Editing a minibinder against a Sel1 repeat protein

The target was a Sel1 repeat family protein from Gammaproteobacteria, or possibly one domain of it. Its largely helical site combined hydrophobic and aromatic patches with scattered charges, and faced a 66-residue minibinder.

Target sequence: MNFIIKLLRKLSNKPKRLNPEIYQLVAEGSREALIIYVTYCNMHHQEKFDYKLYHKGLLASVEQGNVDSLYEIGYFHANGLMEFPQDYKQAINYFLKAAEQNHSSAMNYLALFHYKGLGVEADEQTMRAWYEKSASLGNADALSNLGNIYTEGLGVELDYVKAKDYFLMAAEKGNANAMNNLSYLYSQGLGVEKDEALADEWLEKAHNTKAEQPVKLGIMNS

Starting binder: PALFKAMRAIAQEGDGEEVDFEGTPEEIDAYGFLRMLLHLLPPEERREIRAEMREILAEHPEEAYA

This is the structural model for those sequences.
């Protein structure tokens, strides 16, 4: 069972307080303790979130070489969250440090920043290079974005065959957006022979991959 | 609670979808943090977490609408 799922389940039952040892582990930069602390404070209003403690713990985690913590600081700067000022240049600095350690989600942000010109001049070739590196590490979102790049001809000649190949790789990794795009390619005969039945199959797979249903009254399910 | 509001939004999202999330600074922080954690995971694991969020919300109907 996923750590996040177990945590959400445990904390949804409204424990009165955290184990006191958690606060020391936060200050020492334990990544699990950092996640527990944020989750607890935001599920219950019994304890106010201490941003100074959180920032201290997050920086301690970075000093221990935690690559996900480098990515998180970059993410907070990119979006102006957790009392980090929105600062695209600082976000890039942290994402580059994370990418140096093969953090594929940081590479995706670097690609997005070069696509939109956030903190850097827009450069679709640099965008593509970052997505290619992230995709080479097996990142399904990067593979799907490469498919989009070739569908739209962003900094490259439009190529529906290449787009399809990237979308297939992303779909095999469970990316539902890629499944939707495959459905579209088959329904329109773009880079493939038109095939409405196969398009319907990919569309159904995309729906089953997302959420089977919103909450419904009286439904027995898993 | 801010995390339950974030869970409601995220549980209704599809993989790769983004919605405009409006709320207090604390609610926006909770949404951003939880979304960040999901995007560190492969799409199949994101789907599993979203399904569990929906079940937790169903078990706490007062929190699902707060």
């Amino acid at each position: 069972m996923n750590f996040i799922i177990k945590l959400l389940r445990k904390l949804s039952n409204k424990p009165k307080r955290l184990n006191p040892e958690i606060y020391q582990l936060v200050a020492e930069g334990s990544r699990e303790a950092l996640i527990i602390y944020v989750t607890y404070c935001n599920m219950h209003h019994q304890e106010k979130f201490d941003y100074k403690l959180y920032h201290k713990g997050l920086l301690a985690s970075v000093e221990q070489g935690n690559v996900d913590s480098l990515y998180e600081i970059g993410y907070f700067h990119a979006n102006g969250l957790m009392e980090f000022p929105q600062d695209y240049k600082q976000a890039i600095n942290y994402f580059l440090k994370a990418a140096e350690q093969n953090h594929s989600s940081a590479m995706n942000y670097l690609a997005l920043f070069h696509y939109k010109g956030l903190g850097v001049e827009a450069d679709e070739q640099t965008m593509r290079a970052w997505y290619e590196k992230s995709a080479s590490l097996g990142n399904a979102d990067a593979l799907s974005n490469l498919g989009n790049i070739y569908t739209e001809g962003l900094g490259v000649e439009l190529d529906y065959v290449k787009a399809k190949d990237y979308f297939l790789m992303a779909a095999e990794k469970g990316n539902a957006n890629a499944m939707n795009n495959l459905s579209y390619l088959y329904s329109q005969g773009l880079g493939v022979e038109k095939d409405e039945a196969l398009a319907d199959e990919w569309l159904e797979k995309a729906h089953n991959t997302k959420a089977e249903q919103p909450v419904k009254l009286g439904i027995m399910n898993s | 609670p801010a995390l339950f509001k974030a869970m409601r939004a995220i549980a209704q999202e599809g993989d790769g979808e983004e919605v405009d999330f409006e709320g207090t600074p604390e609610e926006i922080d909770a949404y951003g943090f939880l979304r960040m954690l999901l995007h560190l995971l492969p799409p199949e694991e994101r789907r599993e977490i979203r399904a569990e969020m929906r079940e937790i919300l169903a078990e706490h109907p007062e929190e699902a609408y707060a």

All structures and binding effects were computed, not measured. Each candidate carried two edits and was compared with the reference, the best design up to that point. Residues belong to the binder unless assigned to the target.

1. With p.Gly32Leu and p.Leu37Val, the predicted hold on the target loosened sharply. No reliable pose emerged. In helix 2, Gly32 had made a backbone hydrogen bond to target Tyr75, and Leu37 had packed against target Ile4 and Ile35. Leucine may have crowded the first spot, or valine underfilled the second.

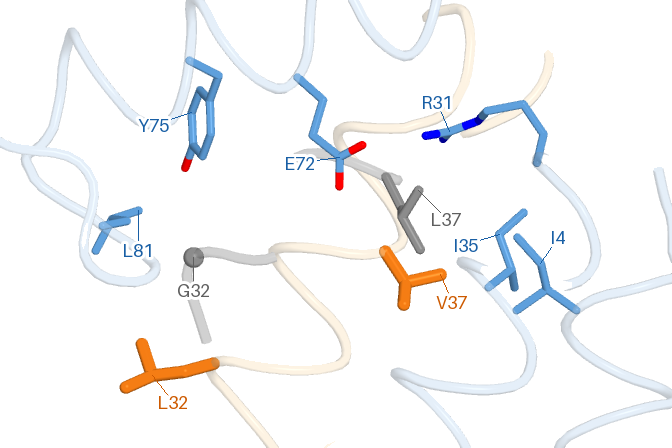
Edits p.Gly32Leu and p.Leu37Val near target Ile4, Ile35 and Tyr75, with old side chains gray, new ones orange and target residues blue. These views use one predicted model apiece and draw its polar contacts as dashes; the text follows the consensus of the predictions, so the two can differ.

2. When p.Asp15Trp and p.Arg54Leu were modeled, the complex was greatly destabilized. Its arrangement became uncertain. Loop residue Asp15 had only grazed the target around Asn175, and Arg54 in helix 3 around Gln213. Such faint contacts did not explain the loss.

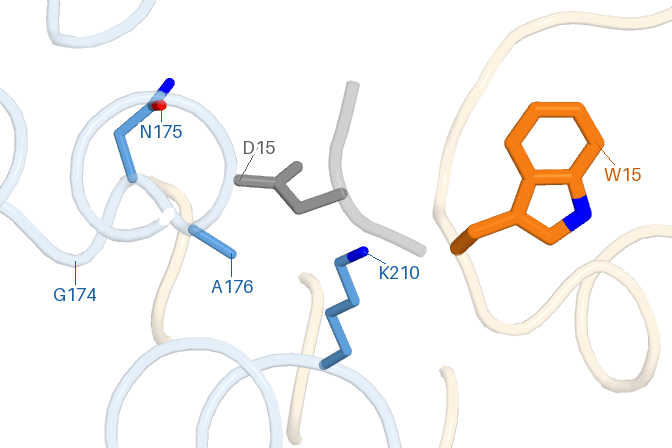
Edit p.Asp15Trp, laid onto the reference pose, near target Gly174, Asn175 and Lys210.

3. In the calculations, p.Glu26Tyr with p.Glu44Met appeared to compromise binding severely. The binder could not be placed reliably. Glu26 in helix 2 had brushed target Asn42, and Glu44 in helix 3 target Lys173 and Gly174. Two negative charges went, but the contacts offered no clear cause.

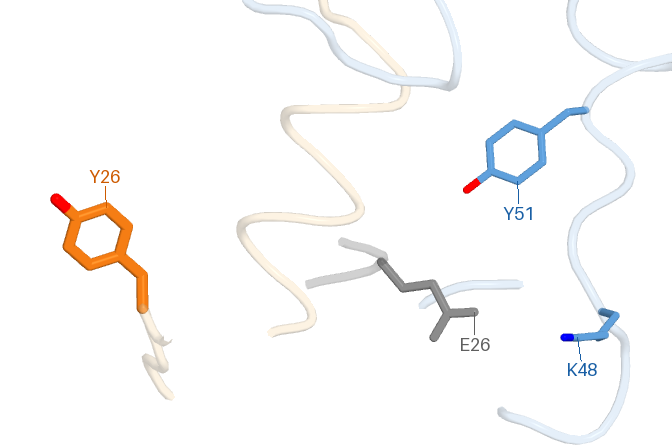
Edit p.Glu26Tyr, laid onto the reference pose, near target Lys48 and Tyr51.

4. Together, p.Leu3Asp and p.Glu45Lys were a large predicted loss for binding. No trustworthy pose remained. Leu3 in helix 1 had nestled against target Thr39, Asn42 and Met43, where burying a charge would probably be costly. Glu45 in helix 3 had only skimmed target Asn2.

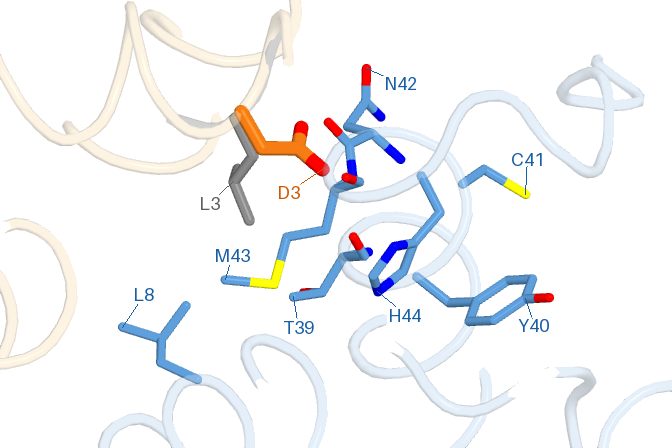
Edit p.Leu3Asp, laid onto the reference pose, near target Thr39, Asn42 and Met43.

5. The p.Leu37Phe and p.Arg46Leu changes seemed to hurt predicted binding badly. The pose was unresolved. Leucine could not replace the salt bridge from Arg46, in helix 3, to target Asp141. Phenylalanine, like valine earlier, may also have been the wrong shape for target Ile4 and Ile35.

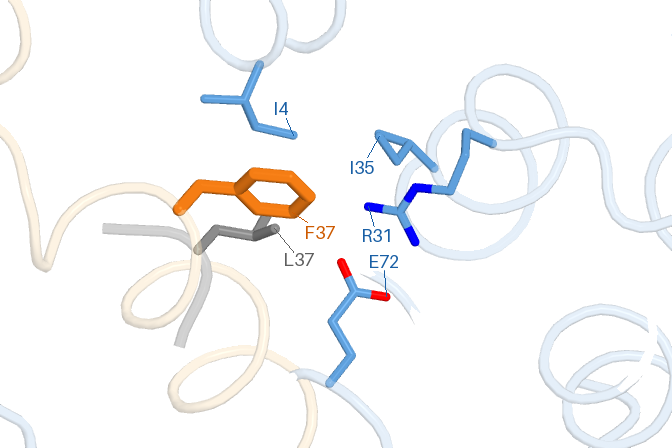
Edit p.Leu37Phe near target Ile4 and Ile35.

6. The p.Ala2Phe, p.Glu55Arg candidate was dropped, with far weaker predicted binding. Its placement was unreliable. Ala2 in helix 1 had hydrogen-bonded to target Asn42, backbone to backbone, perhaps too close to admit a ring. In helix 3, Glu55 had paired with target Arg9, which an arginine would tend to repel.

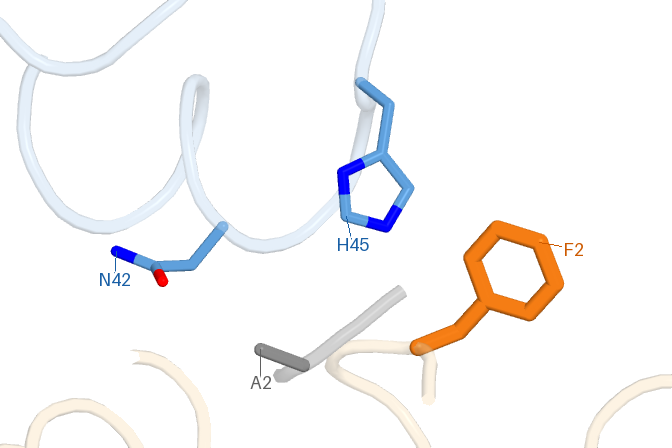
Edit p.Ala2Phe, laid onto the reference pose, near target Asn42 and His45.

7. With p.Asp15Asn and p.His60Thr, the modeled hold loosened greatly. Asn15 stayed peripheral. Loop residue His60 had rested on target Ser12 and hydrogen-bonded to its backbone, whereas threonine, possibly too short, made no lasting contact. The salt bridge from Glu63 to target Lys14 also vanished.

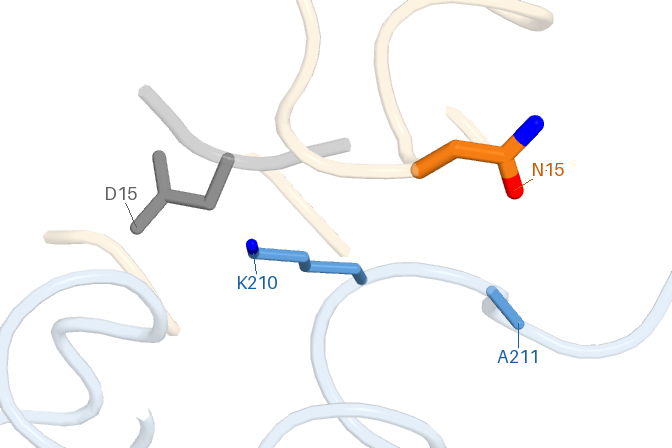
Edit p.Asp15Asn near target Lys210 and Ala211, with the old binder laid onto the new pose.

8. When p.Pro1Met and p.Ile28Gln were modeled, the complex was destabilized. The terminal proline had packed against target Met43 and His45, while flexible methionine only brushed that region. Position 28 in helix 2 grazed target Leu81 before and after, so lost terminal packing was the visible, though unproven, cause.

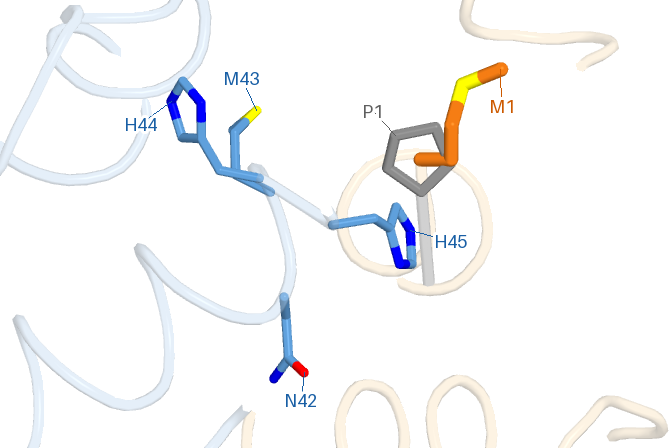
Edit p.Pro1Met near target Asn42, Met43 and His45.

9. In the calculations, p.Arg35Lys with p.His39Asp appeared to boost binding. Both lay in helix 2 and kept their old contacts: a light touch on target Tyr75 from position 35, and a backbone hydrogen bond to target Ser105 from 39. Nearby, Met36 gained packing on target Tyr71, and Leu40 on target Asp68. The helix may have seated better, although Arg54 now neared the like-charged target Lys210. This candidate became the reference.

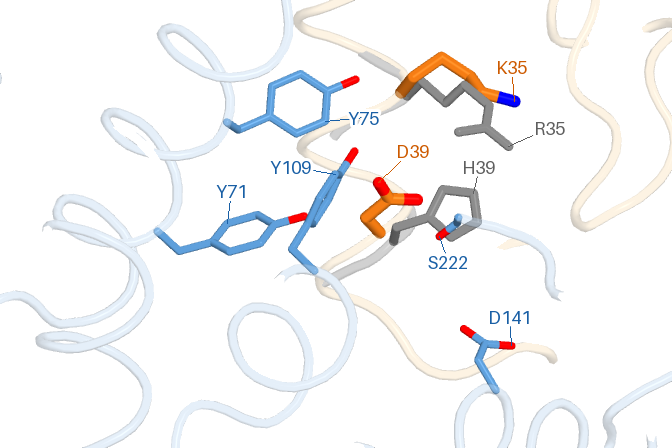
Edits p.Arg35Lys and p.His39Asp near target Tyr71, Tyr75 and Tyr109.

10. Together, p.Pro1Met and p.Phe33Tyr were predicted to be roughly binding-neutral. In helix 2, tyrosine preserved the ring's packing on target Ile35, Val38 and Phe76. Met1 again made only light contact, so losing the proline was not always costly. The reference stayed.

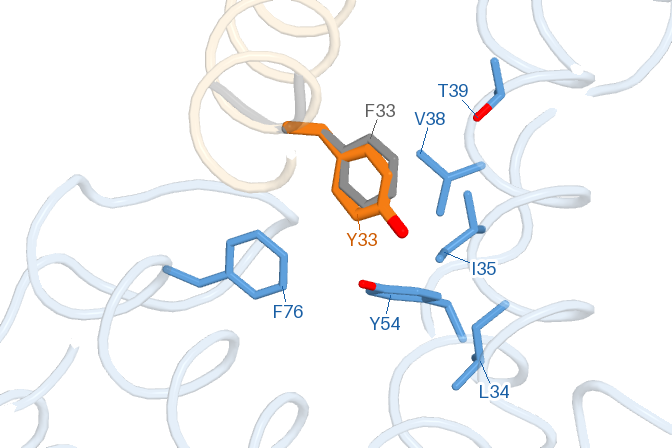
Edit p.Phe33Tyr near target Ile35, Val38 and Phe76.

11. The p.Met36Ala and p.Asp39Arg changes seemed to hurt greatly in the model. No dependable pose was found. Met36 had reached across target Tyr71, Glu72, Tyr75 and Phe76, a surface alanine is too small to cover. Arginine also brought bulk and reversed the charge beside target Ser105.

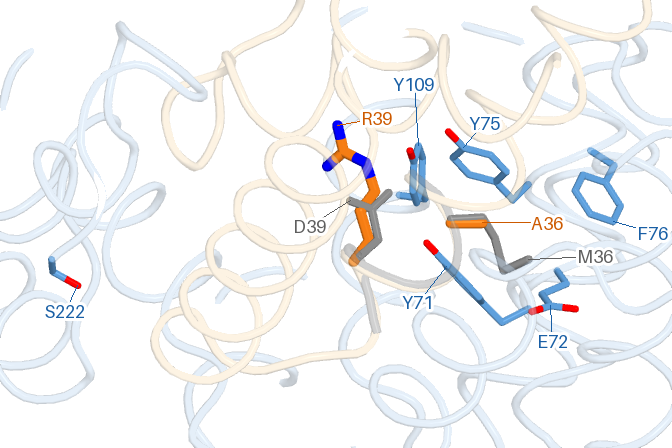
Edits p.Met36Ala and p.Asp39Arg near target Tyr71, Glu72, Tyr75 and Phe76.

12. The p.Phe4Asn, p.Arg50Leu candidate was dropped, with much weaker predicted binding. Phe4 in helix 1 had leaned on target Met43, which small, polar asparagine scarcely reached. Position 50 in helix 3 had no stable contact either way, and His60 lost its packing on target Ser12.

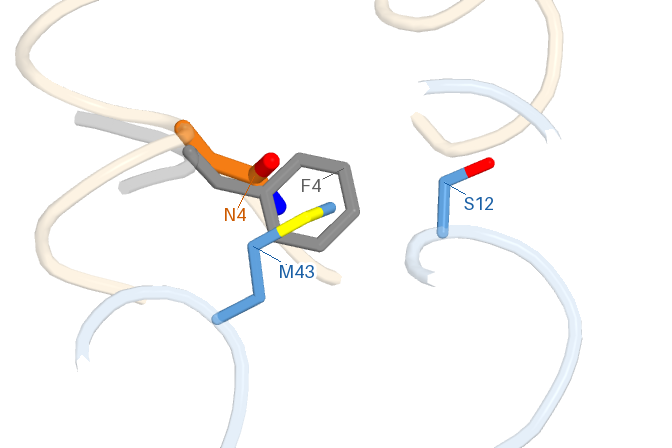
Edit p.Phe4Asn near target Ser12 and Met43.

13. With p.Pro43Val and p.Arg47Ala, the computed hold loosened markedly. Pro43, early in helix 3, had fitted against target Ala140, Gly174 and Asn175, of which valine kept only Gly174. Position 47 shifted from target Thr209 to Lys210. Phe33 also left target Phe76, suggesting that the disturbance spread.

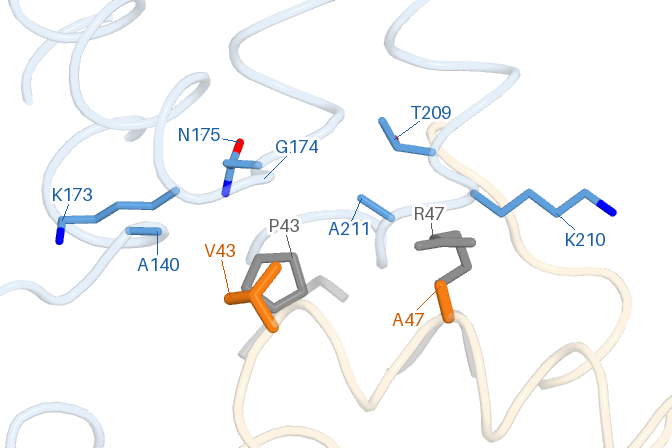
Edits p.Pro43Val and p.Arg47Ala near target Ala140, Gly174, Asn175 and Thr209.

14. When p.Asp29Met and p.His60Gln were modeled, the complex was strongly destabilized. The pose became uncertain. Asp29 in helix 2 had hydrogen-bonded to target Tyr51 and the backbone of target Met82, a role methionine fills poorly. Glutamine may also have failed to reproduce the fit of His60 against target Ser12.

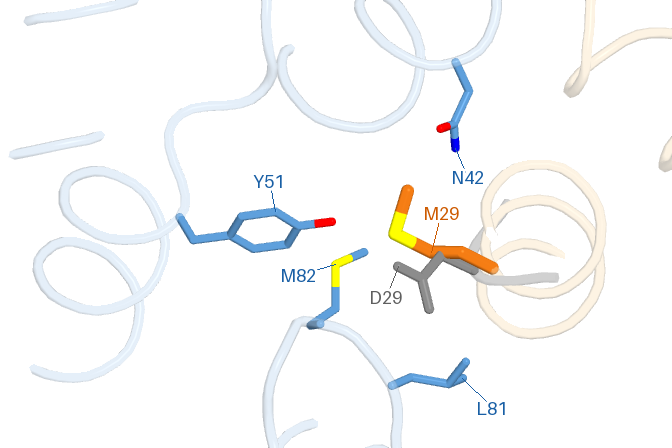
Edit p.Asp29Met near target Tyr51, Leu81 and Met82.

15. In the calculations, p.Glu48Asp with p.Glu63Arg appeared to be about neutral. Position 48 in helix 3 still grazed target Ile5. In helix 4, position 63 lost its salt bridge to target Lys14, while Arg54 no longer sat near target Lys210. Either that bridge mattered little or the effects cancelled. Neither edit was kept.

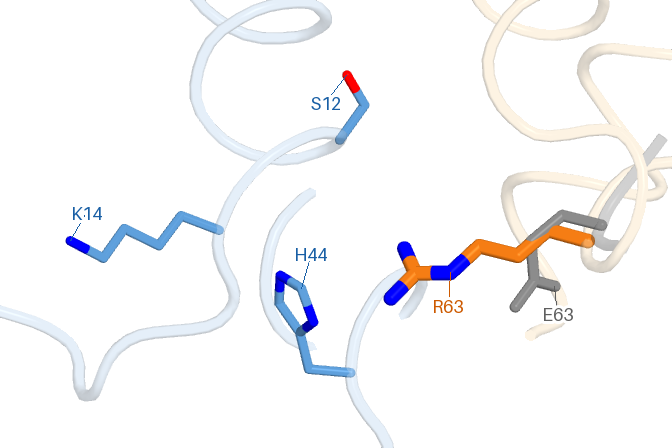
Edit p.Glu63Arg near target Ser12 and Lys14.

16. Together, p.Phe4Lys and p.Arg46Gly were a major predicted loss for binding. No credible pose resulted. The pair removed both the aromatic contact with target Met43 and the salt bridge to target Asp141, and glycine may have weakened helix 3. Both positions had figured in earlier losses, though never alone.

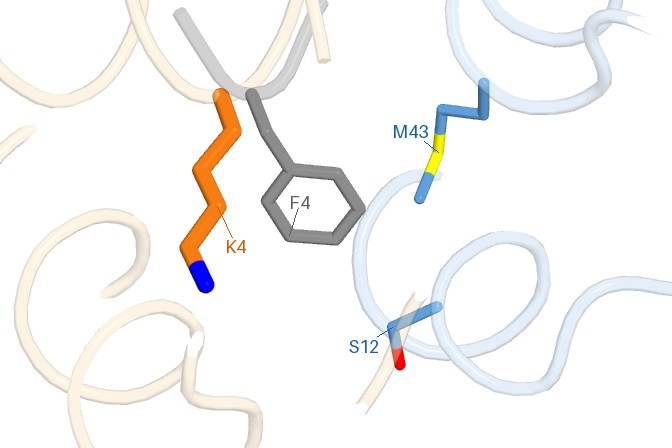
Edit p.Phe4Lys near target Ser12 and Met43.

17. The p.Arg50Tyr and p.Ile56Arg changes seemed to hurt predicted binding. In helix 3, Tyr50 only brushed target Gln213. Ile56 had packed against target Leu8 and Arg9; arginine kept the leucine contact but put like charges together, probably unfavorably. Met53 also lost its packing on target Leu8.

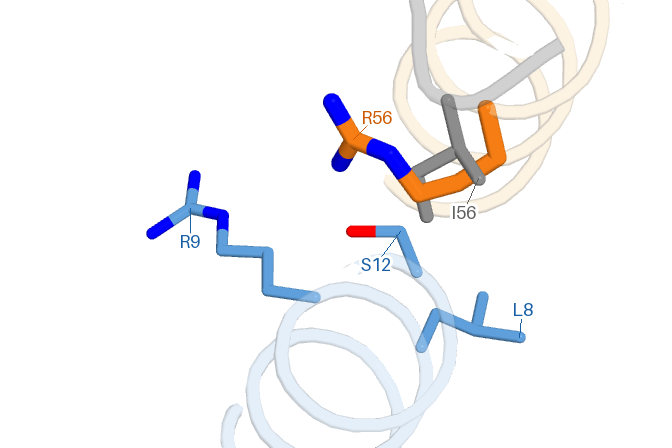
Edit p.Ile56Arg near target Leu8, Arg9 and Ser12.

18. The p.Leu3Met, p.Leu41Glu candidate was a keeper, predicted to bind better. Met3 retained the contacts with target Asn42 and Met43 and restored one with target Thr39. Loop residue Leu41 had hardly reached the target, but glutamate hydrogen-bonded to target Asn2 and packed against target Ile4. Ile49 also gained packing on target Asn2. Either edit could have contributed, and both were carried forward.

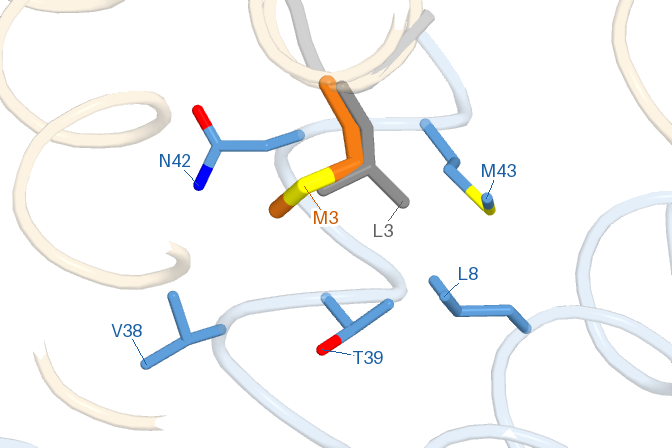
Edit p.Leu3Met near target Thr39, Asn42 and Met43.

The best design combined p.Leu3Met, p.Arg35Lys, p.His39Asp and p.Leu41Glu. It was predicted to bind far better than the starting binder, with a confidently modeled interface in which Asp39 also hydrogen-bonded to target Tyr71.

Final binder: PAMFKAMRAIAQEGDGEEVDFEGTPEEIDAYGFLKMLLDLEPPEERREIRAEMREILAEHPEEAYA

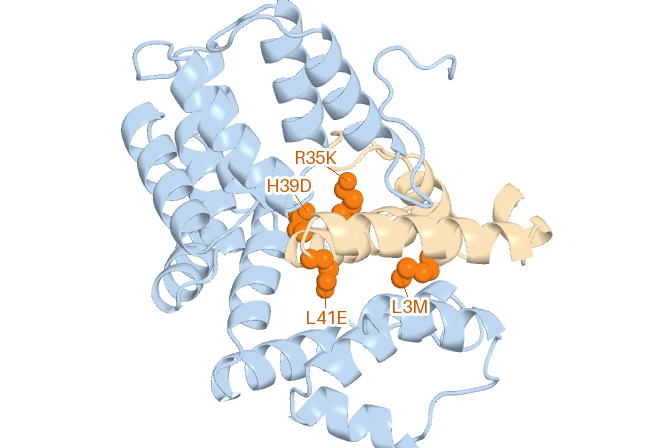
The final complex, with the target pale blue, the binder pale orange and side chains that differ from the start as orange spheres.

Because edits came in pairs, individual preferences remained inferences. The predictions favored a hydrophobic face on helix 2: phenylalanine or tyrosine at 33 against target Ile35, Val38 and Phe76, methionine at 36 across target Tyr71 and Tyr75, and leucine at 37 against target Ile4 and Ile35, with glycine kept at 32. They also favored nonpolar residues at 3 and 4 against target Met43, proline at 43 against target Gly174, and isoleucine at 56 against target Leu8.

Around that packing, the predictions favored matched polar partners: Asp29 for target Tyr51, Asp39 for target Tyr71, Glu41 for target Asn2, Arg46 for target Asp141, His60 for target Ser12, and helix 3 glutamates for target Arg9. They argued against shrinking or charging the packing residues, placing positive charge beside target Arg9, and trading polar residues for hydrophobic ones, even at the rim.